The binder covers a mostly β-strand surface of its target, a bacterial NIPSNAP domain-containing protein, and reaches onto the loops and helices around it. It is a 90-residue minibinder that uses helices, loops and a strand of its own to make contact. All structures and binding outcomes here come from computation rather than measurement.

Target sequence: MENKVQEILIYKLKENTGHEFHKIMTEESVPLHKRKGLKIIYCAKSLHDVDSYCLIREFDSLEQLERSQEKFYSDDDWVNGPREKIVSLIVSSSRFISKKGFMS

Starting design: GPSIFVFFAIAAAAGIETEEELKENPSAVVKAGKMGIVQGILKGYSKKEIIDEFKENFPNASEELVEELEEAVEEALEEAIPDTNTTVIV

Predicted starting complex, target first:
Amino acid sequence: MENKVQEILIYKLKENTGHEFHKIMTEESVPLHKRKGLKIIYCAKSLHDVDSYCLIREFDSLEQLERSQEKFYSDDDWVNGPREKIVSLIVSSSRFISKKGFMS
Amino acid sequence: GPSIFVFFAIAAAAGIETEEELKENPSAVVKAGKMGIVQGILKGYSKKEIIDEFKENFPNASEELVEELEEAVEEALEEAIPDTNTTVIV
């Protein structure tokens, strides 16, 4: 039985920054995730609320999620790369973790 | 408010650009419904509140589709670990 999990993140962004945030995600954060072996399923703006954003990542387990994220967020390529740009735009975040397959 | 149905591109099929187009696509309605479940649980909504809001946004949804979303709410409530704190995770 496959025990993969998906992490669903929903961000509220600073007023009128959704396009800027998405540009940073697609040009910097997503490529960095790929280089470091983290799997992004979706990275998407809202269809009508410009200040809402969704990110979905997939991991082999909750334990692998924790280890991979600790390593990623302490990595110099993140800390000295897109971190400041991204964090500066986020007002709040919420996280929902489900088994793989819930969103299909 | 009605924020549990903030529509994301991932809840919609490719090529859907408006809320009206999304509501006419059954597979997109299912995905939007599941995103609404996630958003509702994160905001502390009950199953009834989530389903009532879904019906308001999708009044033409079949009874079978509504039952599918009811089962999905129960699945999400049993298996999910919601985290609503303000810790930034990107």
């Amino acid at each position: 039985m496959e025990n993969k999990v998906q992490e669903i993140l929903i961000y509220k962004l600073k007023e009128n920054t959704g396009h800027e945030f998405h540009k940073i995600m697609t040009e910097e954060s997503v490529p960095l995730h790929k280089r470091k072996g983290l799997k992004i399923i979706y990275c998407a703006k809202s269809l009508h609320d410009v200040d809402s954003y969704c990110l979905i990542r997939e991991f082999d387990s909750l334990e692998q999620l924790e280890r991979s994220q600790e390593k990623f967020y302490s990595d110099d390529d993140w800390v000295n790369g897109p971190r400041e740009k991204i964090v500066s735009l986020i007002v709040s975040s919420s996280r929902f973790i489900s088994k793989k397959g819930f969103m299909s | 408010g009605p924020s549990i149905f903030v529509f994301f591109a991932i809840a919609a099929a490719a090529g859907i650009e408006t809320e009206e187009e999304l509501k006419e696509n059954p597979s997109a309605v299912v995905k939007a419904g599941k995103m609404g479940i996630v958003q509702g649980i994160l905001k502390g909504y009950s199953k009834k509140e989530i389903i009532d809001e879904f019906k308001e946004n999708f009044p033409n949804a079949s009874e079978e589709l509504v039952e599918e979303l009811e089962e999905a709410v129960e699945e999400a409530l049993e298996e999910a670990i919601p985290d609503t704190n303000t810790t930034v995770i990107v």

Each round mutates the baseline, meaning the best design so far. Residues belong to the binder unless marked as the target's.

## Round 1: L42F

On this prediction, L42F would make binding much weaker. L42, in helix 2, rests against target strand residues S94 and F96. Phenylalanine is also hydrophobic, though bulkier, but the variant has no reliable placement, so contacts cannot explain the loss.

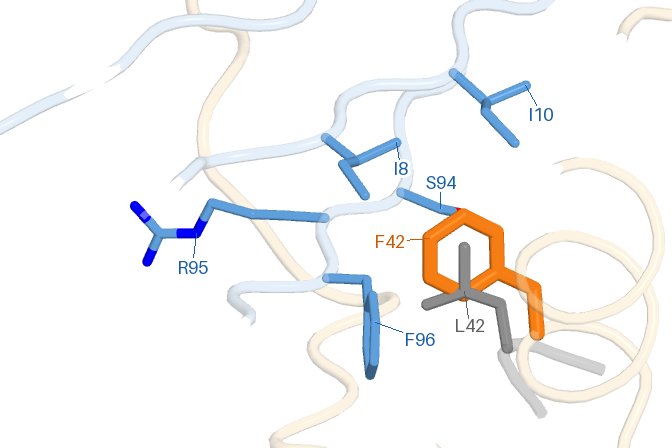
L42F near target I10, S94 and F96, with the old side chain gray, the new one orange and target residues blue. The close-ups each come from a single predicted structure, whose polar contacts are dashed; the text counts only contacts that most of the models share.

## Round 2: L42Q

Were the binder to take on L42Q, the predicted result would be a large loss of binding. A polar amide may be a poor partner for target F96, although the modelled complex is too uncertain to show this.

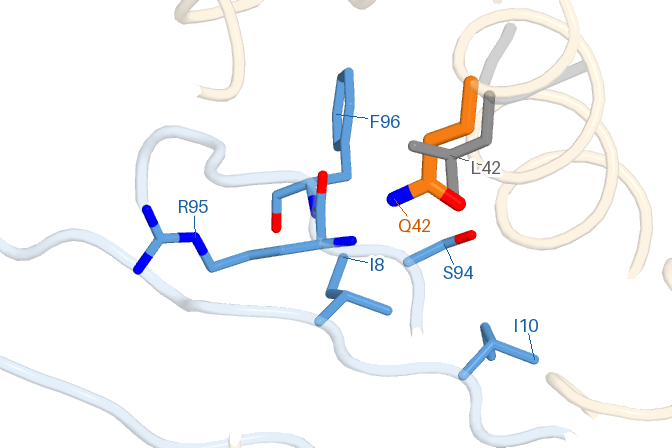
L42Q beside target I10, S94 and F96.

## Round 3: K34W

Predicted affinity after K34W stands far below the baseline's. K34, in helix 2, lies against target F102 and M103 and hydrogen-bonds to the backbone of target F102 and S104. A rigid indole probably cannot reproduce those bonds, and no dependable bound arrangement emerges.

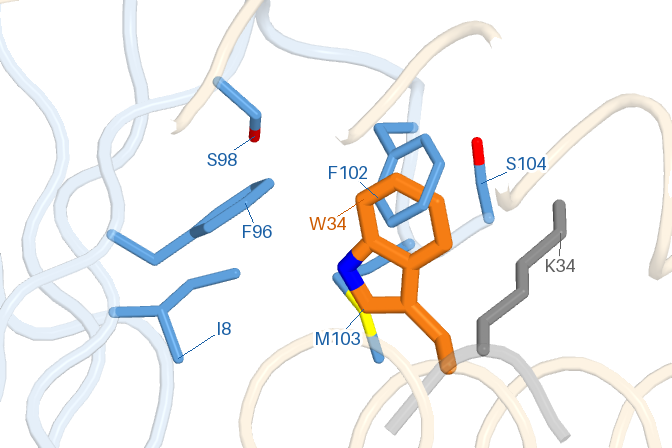
K34W laid onto the earlier design's pose, near target F102, M103 and S104.

## Round 4: K34N

K34N is predicted to make binding much weaker, and the binder's placement is again uncertain. Asparagine can donate hydrogen bonds but is short and neutral, which suggests that lysine's reach or charge matters.

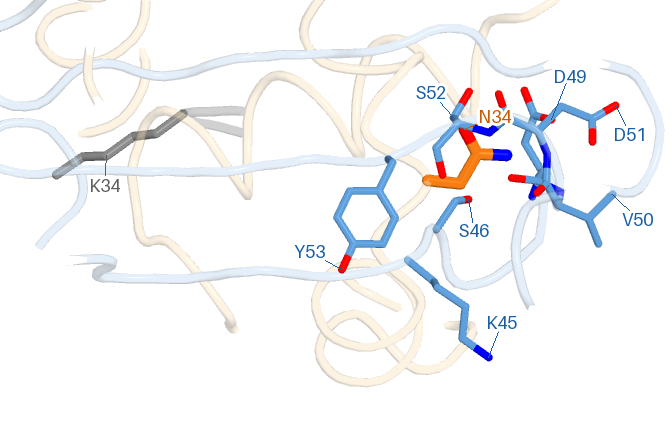
K34N laid onto the earlier design's pose, with target K45, S46, D49 and Y53.

## Round 5: P82V

With P82V, the computed result is an improvement in binding. Proline, in the binder's strand, only grazes target R95, and valine grazes target R95 and F96. Elsewhere, F8 gains target I10 and E19 hydrogen-bonds to target H48, while E79, I89 and V90 lose contacts. Valine suits a β-strand better than proline does, so the benefit may come through backbone shape. P82V enters the baseline.

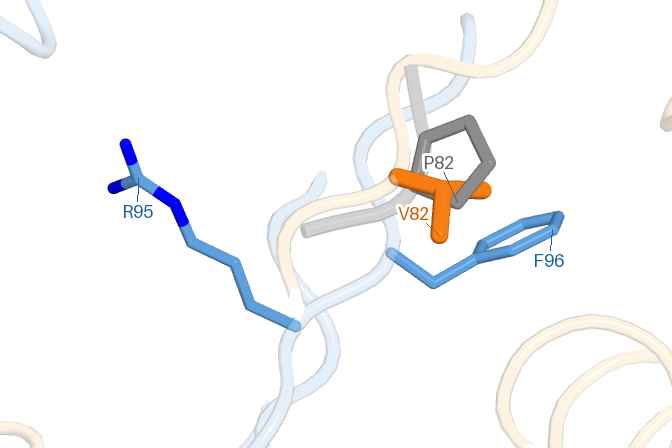
P82V beside target R95 and F96.

## Round 6: K31M+L42I+V82P+V88T

Modelled affinity after K31M+L42I+V82P+V88T falls far below the baseline's. M31 settles against target M103, but I42 loses leucine's contact with target I10, and T88 gives up target L9 and a backbone hydrogen bond to target S93. Restoring proline plausibly contributes, though no mutation is isolated here.

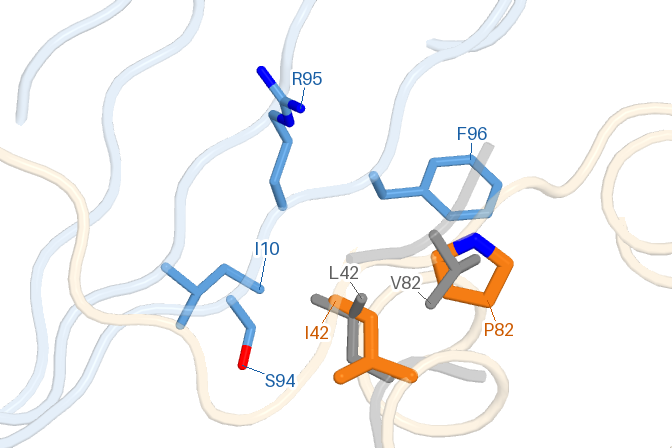
L42I and V82P with target I10, S94, R95 and F96.

## Round 7: E19L+T84L+I89V+V90F

On this prediction, E19L+T84L+I89V+V90F would leave binding about the same. L19 loses the hydrogen bond to target H48, and L84 loosens from target S94. F90 leaves valine's hydrophobic site but takes over contacts with target Y73 and W78 from position 89. That exchange, with new packing by L22 and M35, may offset the losses. The baseline stays.

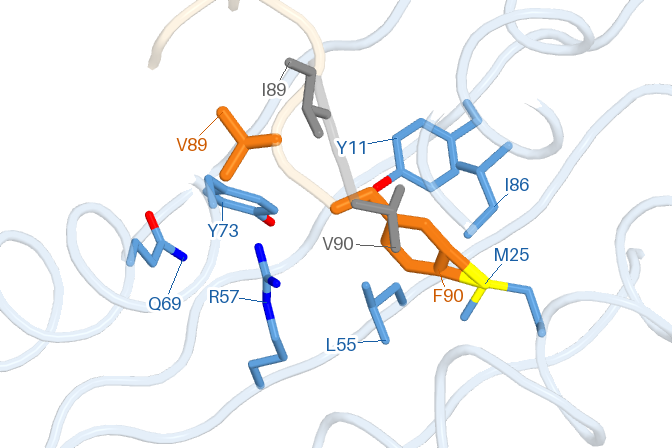
V90F and I89V among target Y11, M25, L55, Y73 and I86.

## Round 8: F7H+I10L+V38T+V88T

Adopting F7H+I10L+V38T+V88T would bring a large predicted loss of binding. In the baseline, loop residues F7 and I10 cover target L47, H48 and Y42, while V38 meets target I8 and F96, and V88 meets target L9. Adding polarity at several hydrophobic contacts may be costly, but the variant has no trustworthy pose to confirm it.

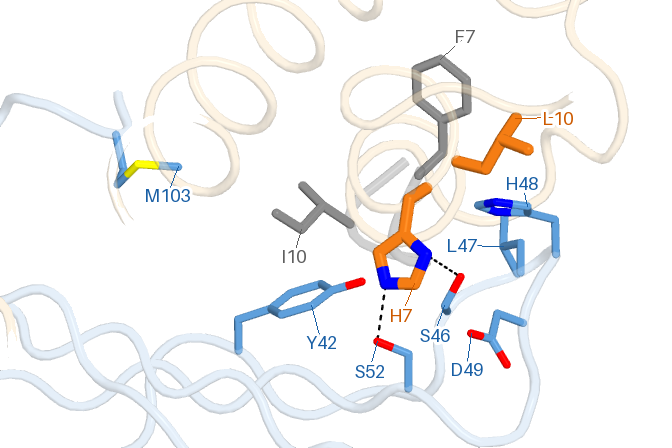
F7H and I10L near target Y42, S46, L47 and H48.

## Round 9: F8I+L42R+E75D+I89Y

Computed affinity after F8I+L42R+E75D+I89Y stands far below the baseline's. The set removes F8's ring from target Y53 and its neighbours, puts a charge where L42 meets target I10 and F96, and enlarges the side chain facing target Y73 and W78. E75 is peripheral. With the complex unresolved, the cause remains open.

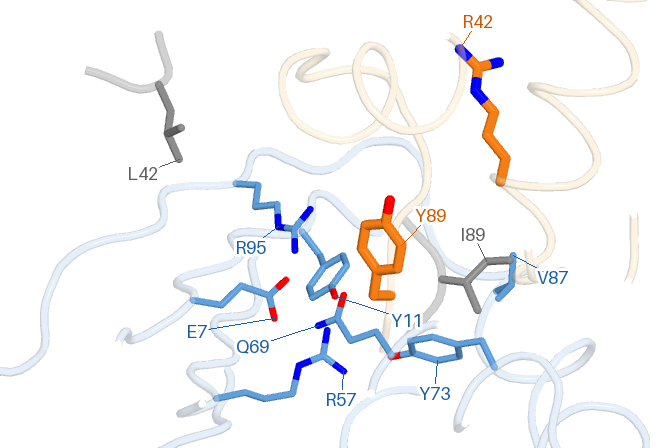
I89Y and L42R with target Y11, Y73, V87 and R95.

## Round 10: F8I+I37V+T86H+V90D

F8I+I37V+T86H+V90D is expected to make little difference to binding. I8 covers less surface than phenylalanine, and V37 still just brushes target F102. D90 trades hydrophobic packing for a salt bridge with target R83. H86 pairs with the backbone of target S93 and hydrogen-bonds to target R95, perhaps compensating for lost contacts. None of these mutations is kept.

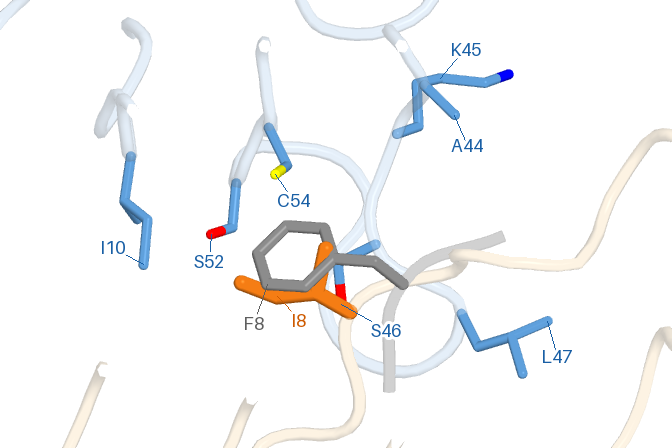
F8I beside target I10, S46 and C54.

## Round 11: K34I+V82Q+I89M+V90I

Were the binder to take on K34I+V82Q+I89M+V90I, predicted binding would drop sharply. No credible pose results. Isoleucine cannot make K34's side-chain hydrogen bonds to the target's tail, a possible cause that fits rounds 3 and 4, but the other mutations may also contribute.

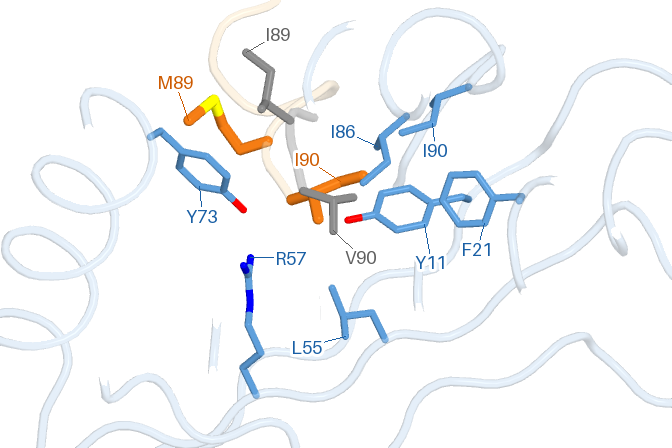
V90I and I89M among target Y11, L55, Y73 and I86.

## Round 12: L42A

Predicted affinity after L42A stands roughly level with the baseline's. Alanine loses target I10 and F96, while M35 gains target I8 and I10, and V82 closes on target F96. Other residues appear able to cover for a small side chain here. The baseline retains leucine.

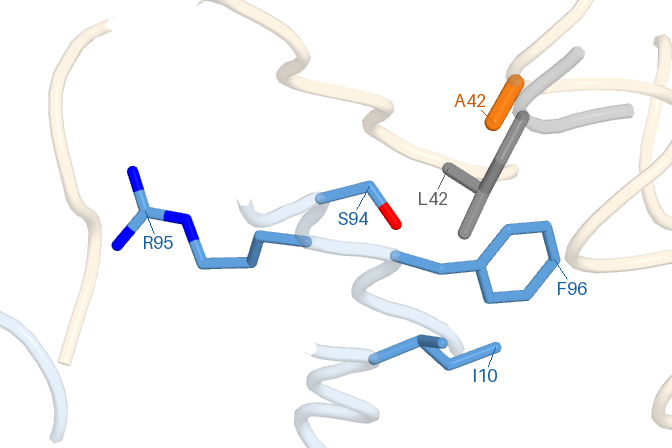
L42A near target I10, S94 and F96.

## Round 13: D83S

On this prediction, D83S would make binding weaker. Serine preserves the strand's backbone hydrogen bond with target R95 but loses the salt bridge and packing against it. Backbone pairing alone seems worth less than pairing supported by opposite charges.

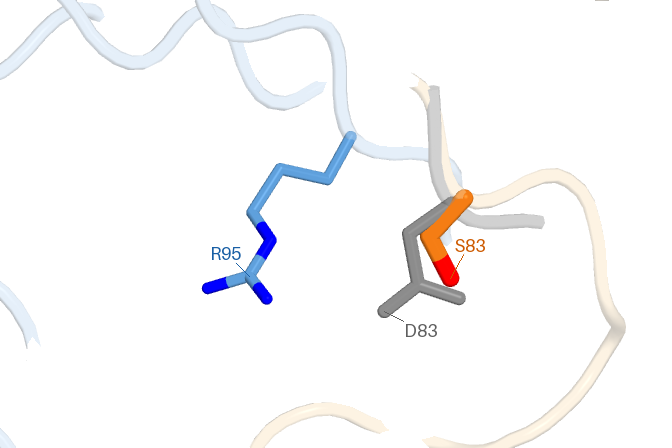
D83S beside target R95.

## Round 14: L42F

On the present baseline, L42F would bring essentially no change in modelled binding. The ring keeps leucine's partners and adds target R95, while E19 loses its hydrogen bond and I81 its packing against target I97. The mutation is not kept. Only P82V separates this variant from that of round 1, so a mutation's predicted effect can depend on its background.

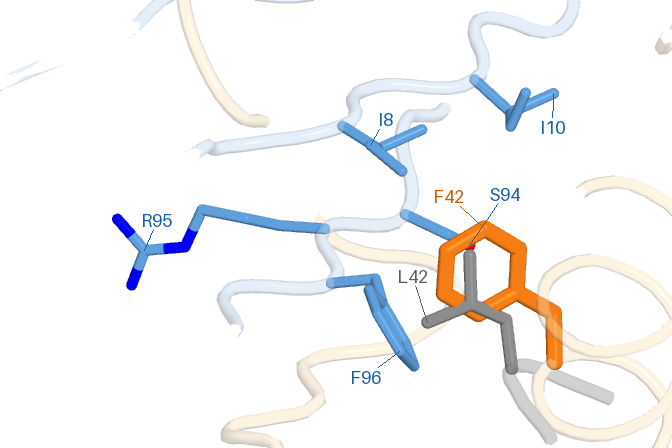
L42F with target I10, S94, R95 and F96.

## Round 15: N85Y

Expected affinity after N85Y stands below the baseline's. N85 pairs backbone to backbone with target S93, whereas tyrosine loses that bond and only skims target R95. The bulky ring may disturb the alignment of the strands.

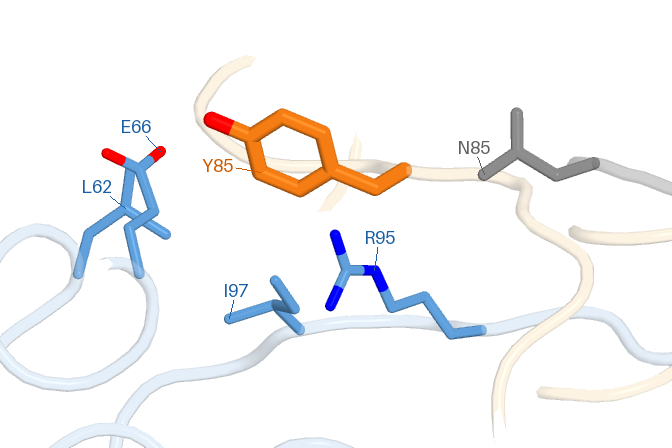
N85Y, with the old binder laid onto the new pose, near target L62, E66, R95 and I97.

## Round 16: E19I+K31I+L42F+D83E

E19I+K31I+L42F+D83E is predicted to make binding stronger. I19, in helix 1, gives up a hydrogen bond but lies against both target L47 and H48. F42 adds target R95, E83 preserves the salt bridge and backbone pairing, and I31 remains marginal. L22 and M35 also gain contacts. Broader hydrophobic packing may explain the gain, though L42F alone is neutral and the others are not isolated. All four enter the baseline.

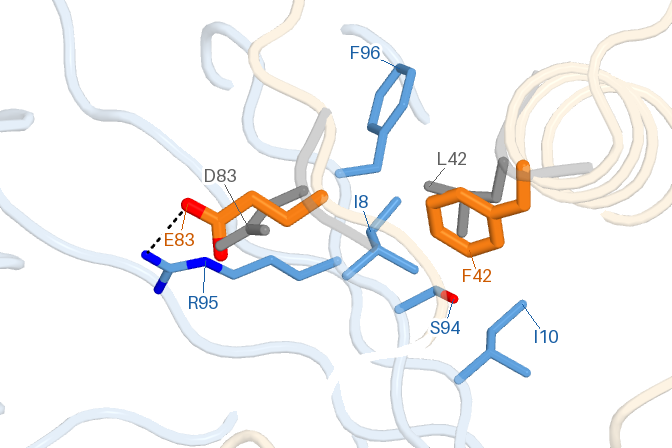
L42F and D83E with target I10, S94, R95 and F96.

## Round 17: V29S

Were the binder to take on V29S, the computed result would be a large loss of binding. Neither side chain touches the target consistently, so direct contacts do not explain it. L22 loses target L47, hinting that valine in helix 2 may help position the binder's helices. V29 stays.

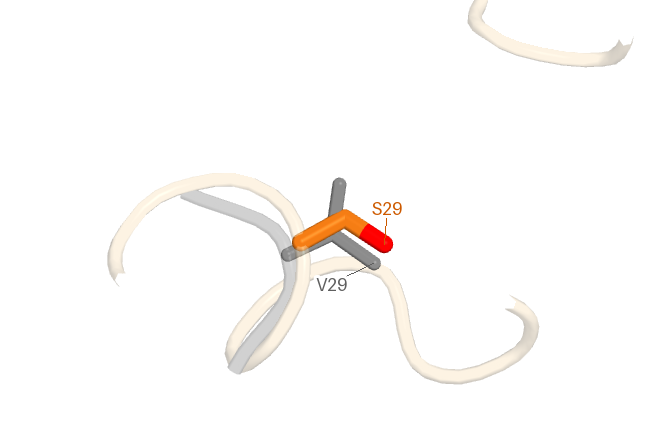
V29S, with no target residue close enough to be drawn.

## The final design and what the target favors

The best design comes from round 16. It carries E19I+K31I+L42F+P82V+D83E and is predicted to bind far better than the start.

Final sequence: GPSIFVFFAIAAAAGIETIEELKENPSAVVIAGKMGIVQGIFKGYSKKEIIDEFKENFPNASEELVEELEEAVEEALEEAIVETNTTVIV

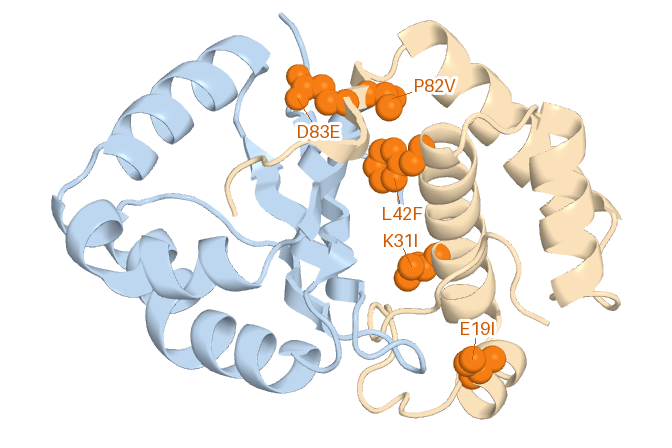
The final complex, with the target pale blue, the binder pale orange and side chains that differ from the start as orange spheres.

The predictions favor a binder strand paired with target S93, R95 and I97, with valine rather than proline at 82, an acidic residue at 83 facing target R95, and asparagine over tyrosine at 85. They also favor lysine at 34, reaching the backbone of the target's tail.

Hydrophobic side chains carry most of the remaining modelled interface. F7, I19 and L22 gather around target L47, while F8, M35, V38 and F42 cover the strand surface around target I8, I10 and F96. I89 and V90 reach target Y73, Y11 and M25, although some combined mutations there are tolerated. With V82 present, position 42 accepts alanine, leucine or phenylalanine.

The predictions argue against replacing K34, removing the charge at 83, making several hydrophobic contacts polar at once, or putting serine at 29, even though that position makes no steady contact with the target.